Designing a minibinder against lipoprotein LppC

The target is the bacterial lipoprotein LppC, possibly a single domain of it: MKFYSPAFAATEEIPEKYTCDGEDISPPLKWSDLPEGTKSLTIICDDPDAPSGVWDHWLIFNISPEITGLEEDTPKVFDPFRGIGHGINSWNNSYYGGPCPPSGQHRYYFKLYALDAKLRIKPGSGKGAILRAMEGHVLEKAHFFGVYSQKK

Its binding site is mostly loops. The starting design, a 63-residue minibinder, is: QELSPKERKRFYYDAGQFKMFLRRVRENGEDTPEIREQIRKLKAEILEIDPDAEEFIKELEEQ

All structures and binding outcomes here are computed, not measured. Along the binder's first helix, K6 and K9 form salt bridges with target D21 and D24, R10 meets target C100, P102 and Q150, and Y13 rests against target W55 and P102. Binder Q17, M20, F21 and R24 gather around target S52.

Each mutant is made from, and compared with, the best design so far, called the reference. Mutations lie in the binder's first helix unless noted.

Q: Following Y12E and Q17E, how does the binder compare with the reference?

A: It is predicted to bind worse. E17 keeps the hydrogen bonds to target S52, and position 12 still only grazes target W55 and W91, so the contacts do not explain the decline.

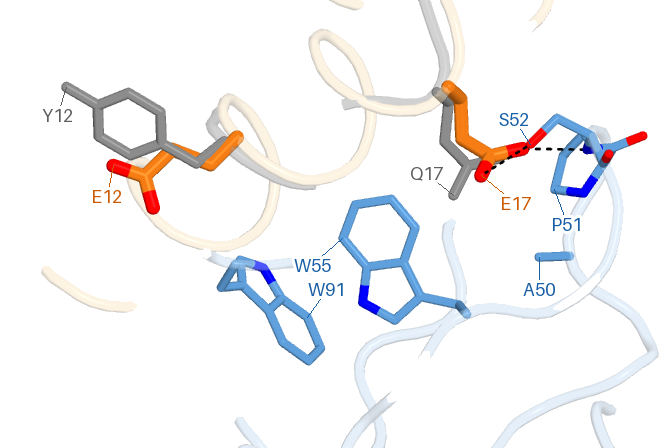
Q17E and Y12E, with old side chains gray and new ones orange, beside target S52, W55 and W91 in blue. Each close-up shows one of several predicted models, with close polar atoms joined by dashes; the discussion ignores those that don't recur across predictions.

Q: Is the Y12S, F21M mutant predicted to be the better binder?

A: No, it is predicted to be far worse. M21 still meets target P51 and S52, but position 12 loses its faint touch on target W55, and binder K9 leaves target C100. Losing two aromatic rings may loosen the fit.

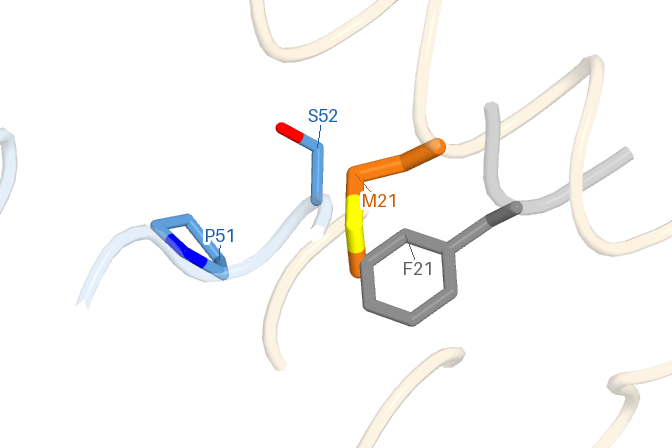
F21M beside target P51 and S52.

Q: In short, what is the expected effect of K6E and Y13L?

A: They are expected to diminish binding greatly, and no reliable complex emerges. Glutamate could repel target D21, the former partner of K6, while leucine may cover target W55 and P102 less well than tyrosine.

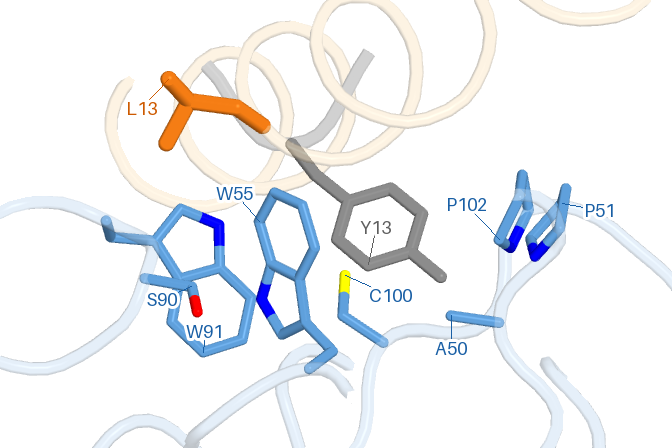
Y13L among target W55, W91 and P102.

Q: With K6R and R10S, how does binding compare?

A: It is predicted to be weaker. R6 preserves the salt bridge to target D21, but the short S10 gives up target P102 and Q150 and scarcely reaches C100, a plausible source of the loss.

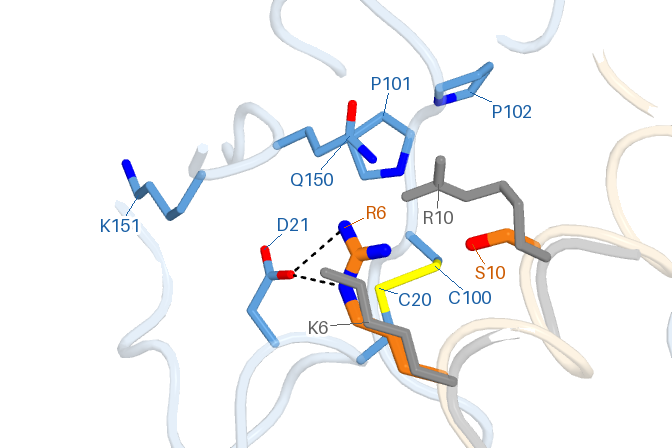
K6R and R10S near target D21, C100 and Q150.

Q: Do Q17I and R24E make a better predicted binder?

A: No, a far worse one, with no trustworthy placement on the target. Both original residues hydrogen-bond to the backbone of target S52, and neither replacement side chain normally donates such a bond.

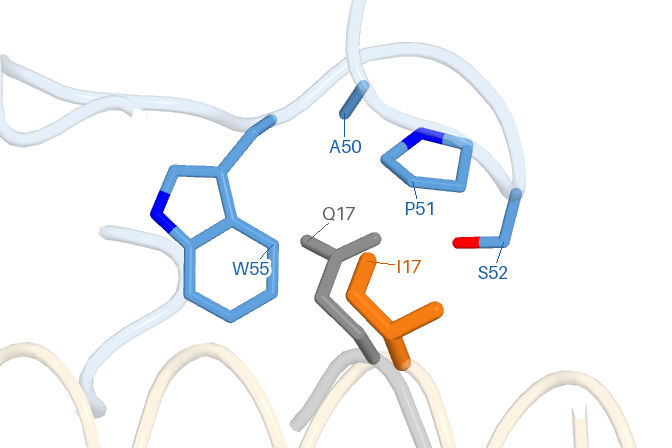
Q17I beside target P51, S52 and W55.

Q: What are K6H and Q17F expected to do to binding?

A: They are expected to weaken it sharply, leaving the binder's position uncertain. Mostly neutral histidine probably pairs poorly with target D21, and phenylalanine cannot reproduce glutamine's hydrogen bonds to target S52.

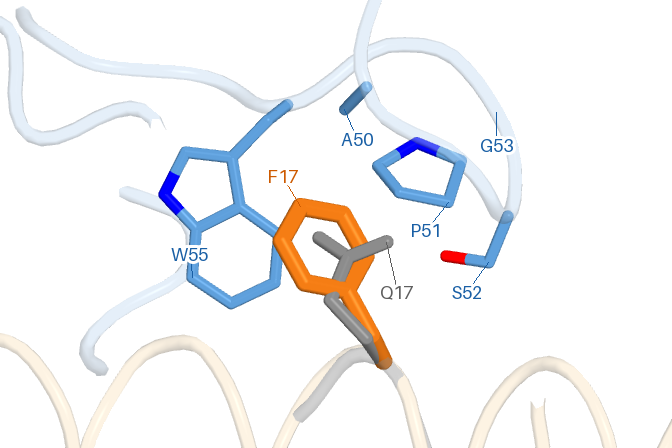
Q17F, laid onto the earlier design's pose, near target S52 and W55.

Q: Following Y12F and M20N, how does the binder compare with the reference?

A: It is predicted to bind better and becomes the reference. Where M20 simply rests against target S52, N20 hydrogen-bonds to it. F12, like Y12, only brushes target W55 and W91. A polar partner may suit the serine, though neither mutation is tested alone.

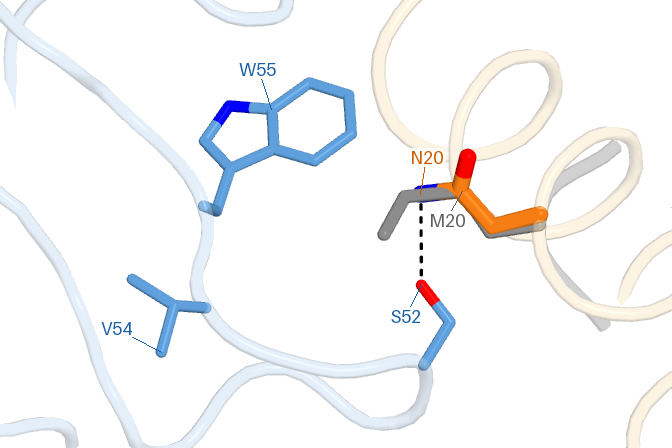
M20N beside target S52, V54 and W55.

Q: Is the R10A, Q17F mutant predicted to be the better binder?

A: No, it is predicted to be much worse and cannot be placed with confidence. Alanine is probably too short to replace arginine against target C100 and Q150, and F17 again removes the amide that bonds to target S52.

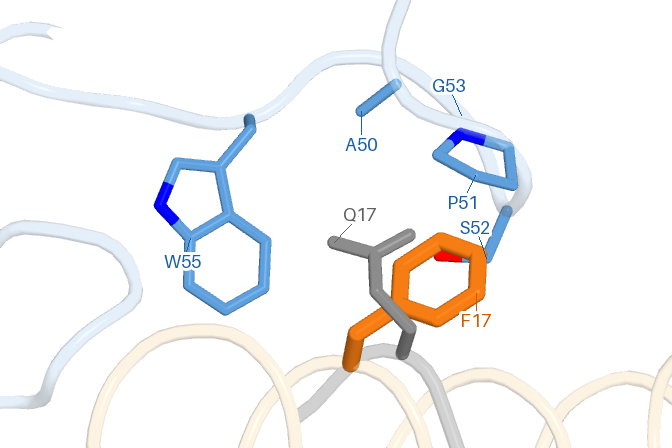
Q17F, superimposed on the earlier design's pose, near target P51, S52 and W55.

Q: Briefly, what is the expected effect of Q17H and F21T?

A: A large drop in binding is expected, with no dependable bound structure. Histidine may miss glutamine's hydrogen-bond geometry at target S52, and threonine offers target P51 less surface than phenylalanine.

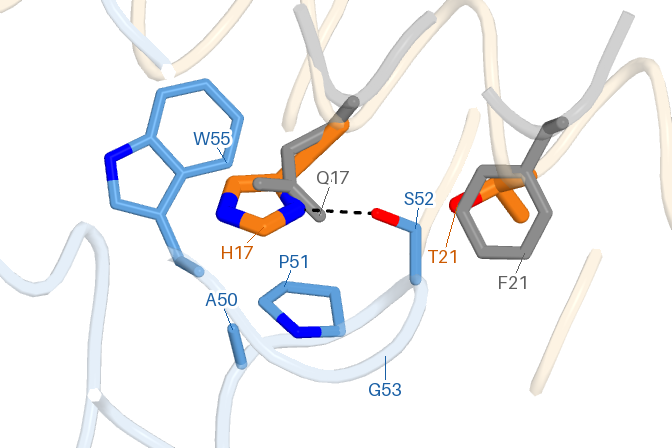
Q17H and F21T around target P51, S52 and W55.

Q: After K6H and K9N, how does binding compare?

A: It is predicted to be far weaker. H6 still touches target C20 and N9 holds target W91, but the salt bridges to target D21 and D24 both vanish, suggesting that this acidic patch wants positive partners.

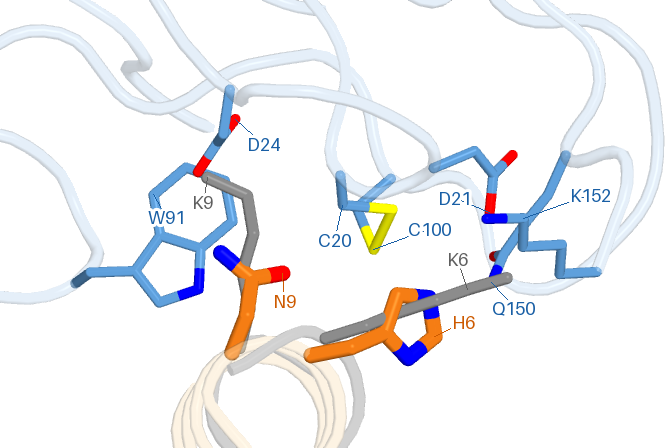
K9N and K6H near target D21, D24 and W91.

Q: Are R10K and R24V predicted to improve on the reference?

A: No, predicted binding is worse. K10 keeps arginine's contacts with target C100 and Q150, whereas V24 loses the hydrogen bond to the target S52 backbone. That may contribute, although the contacts of binder K6 and K9 also shift.

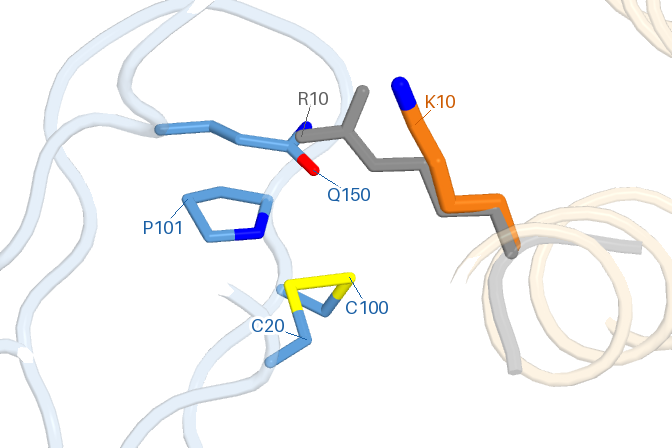
R10K beside target C100 and Q150.

Q: What effect is expected from R10Q and G16T?

A: They are expected to enhance binding, and both carry into the new reference. Q10 stays against target C100 and hydrogen-bonds to Q150. T16 lies against target W55, which glycine hardly reaches, and binder F12 settles onto target W55 and W91. Fuller coverage of the tryptophans may help, but the two mutations' effects cannot be separated.

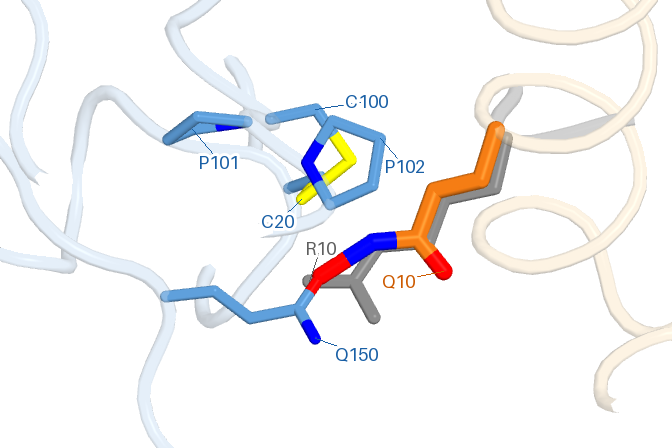
R10Q beside target C100, P102 and Q150.

Q: Following P5R and Y13M, how does the binder compare with the reference?

A: It is predicted to bind far worse, with no clear docking arrangement. P5 has no lasting target contact, while Y13 nestles among target A50, P51, W55 and P102. Losing that ring seems the likelier cause.

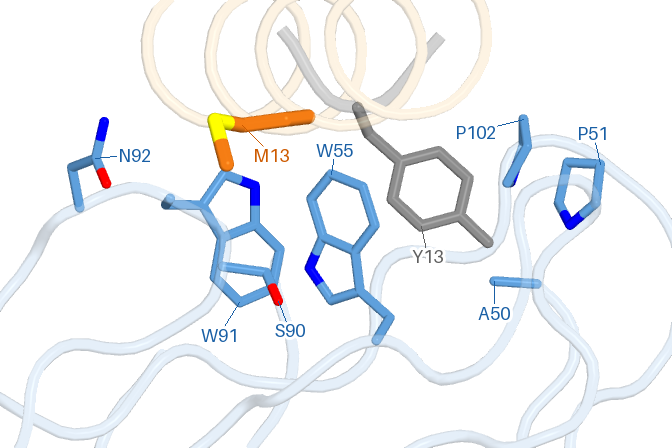
Y13M among target A50, P51, W55 and P102.

Q: Is the K9M, Y13M mutant predicted to be the better binder?

A: No, it is predicted to be much worse, and its placement is unresolved. The methionines remove both the charge that pairs with target D24 and the ring against target W55 and P102; either loss could matter.

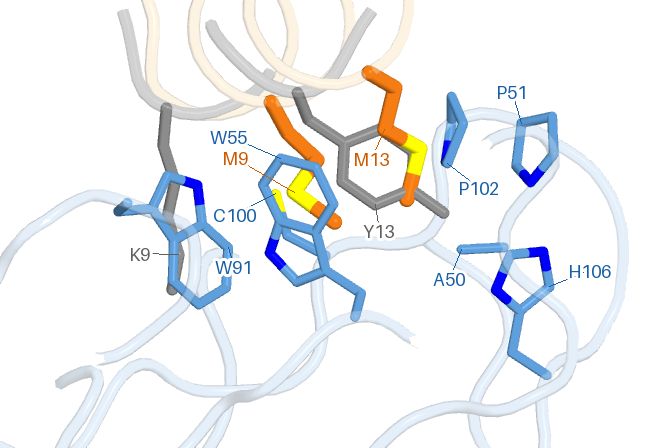
Y13M and K9M near target W55, W91 and P102.

Q: In brief, what is the expected effect of Q17S with E48I, a mutation in the second helix?

A: Binding is expected to fall steeply. Position 48 has no stable target contact before or after. S17 touches target P51 but loses S52 and W55, and binder N20 also loses its hydrogen bond to target S52. Serine, though polar, appears too short.

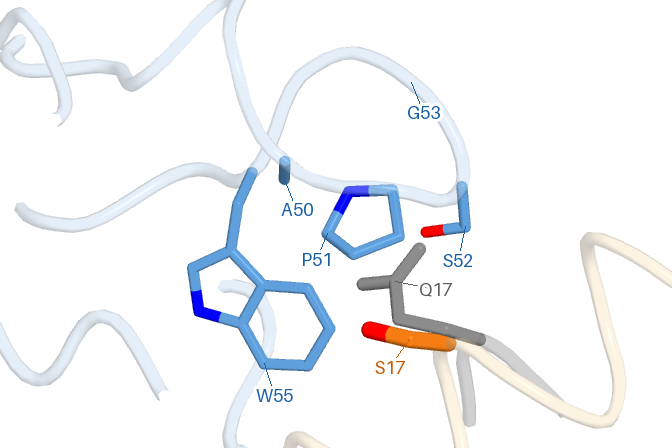
Q17S beside target P51, S52 and W55.

Q: With K6Q and T16Y, how does binding compare?

A: It is predicted to be far weaker, without a reliable model of the complex. Neutral glutamine cannot keep the salt bridge to target D21, and tyrosine may crowd target W55 where threonine fits.

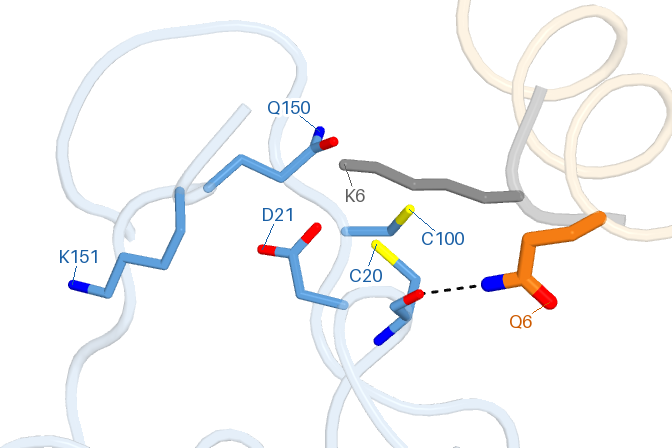
K6Q near target C20 and D21.

Q: Does K9M, with Q38I in the second helix, give a better predicted binder?

A: No, a worse one. M9 retains target W91 and C100 but loses the salt bridge to target D24 and the hydrogen bond to the target G98 backbone, suggesting that packing alone is not enough. I38 gives up only a glancing contact with target P51.

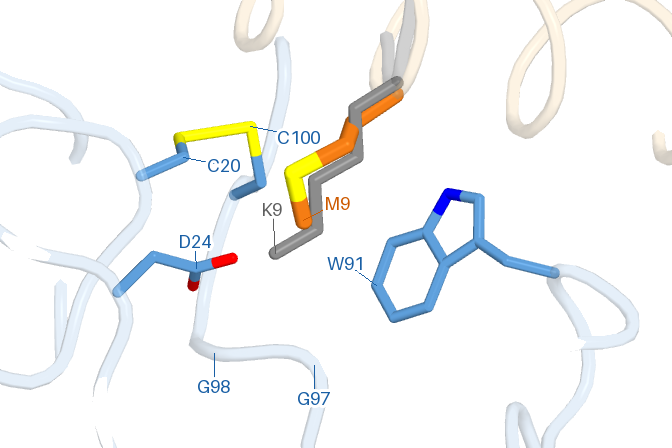
K9M among target D24, W91, G98 and C100.

Q: What are F12R and Y13D expected to do to binding?

A: They are expected to diminish it greatly, and no convincing pose remains. Charged groups replace the rings lying against target W55, W91 and P102, probably a poor match for that largely nonpolar surface.

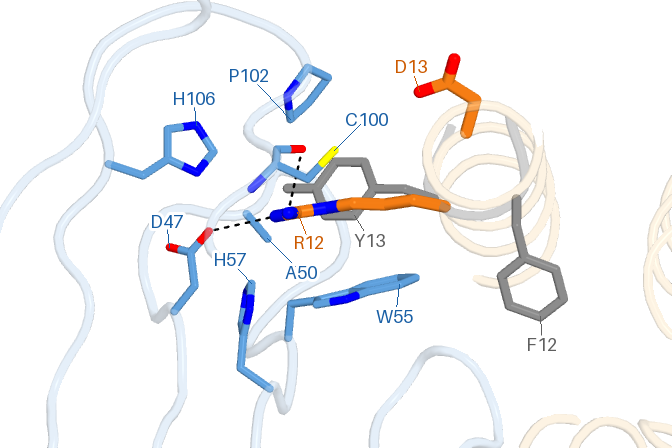
F12R and Y13D near target D47, W55 and P102.

The best design carries Y12F, M20N, R10Q and G16T, has a confidently modelled interface, and is predicted to bind far better than the start: QELSPKERKQFFYDATQFKNFLRRVRENGEDTPEIREQIRKLKAEILEIDPDAEEFIKELEEQ

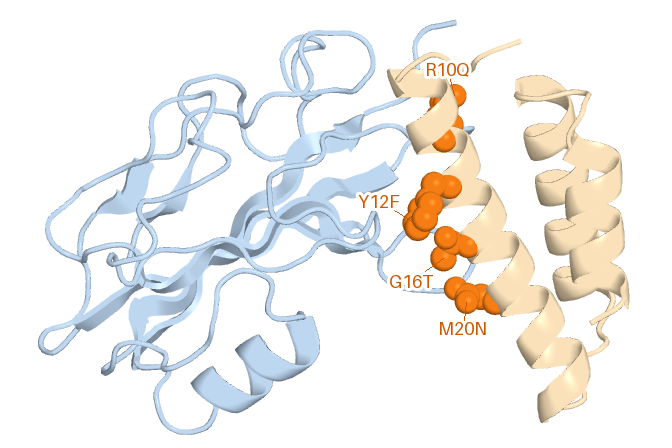
The final complex, with the target pale blue, the binder pale orange and side chains that differ from the start as orange spheres.

The predictions favor a helix that matches three kinds of target surface. At one end, binder K6 and K9 supply positive charge to target D21 and D24. In the middle, aromatic binder F12 and Y13 and compact T16 cover the target's tryptophans and nearby prolines, while binder Q10 reaches target C100 and Q150 without needing a charge. Farther along, the amides of binder Q17 and N20 hydrogen-bond to target S52, and binder F21 lies against target P51.

The predictions disfavor removing the positive charge at binder position 6 or 9, losing the ring at 13 or 21, and every tested replacement of Q17. Very short side chains at 10 and a bulky one at 16 also look unpromising. Because all mutations come in pairs, these preferences for single positions remain inferences.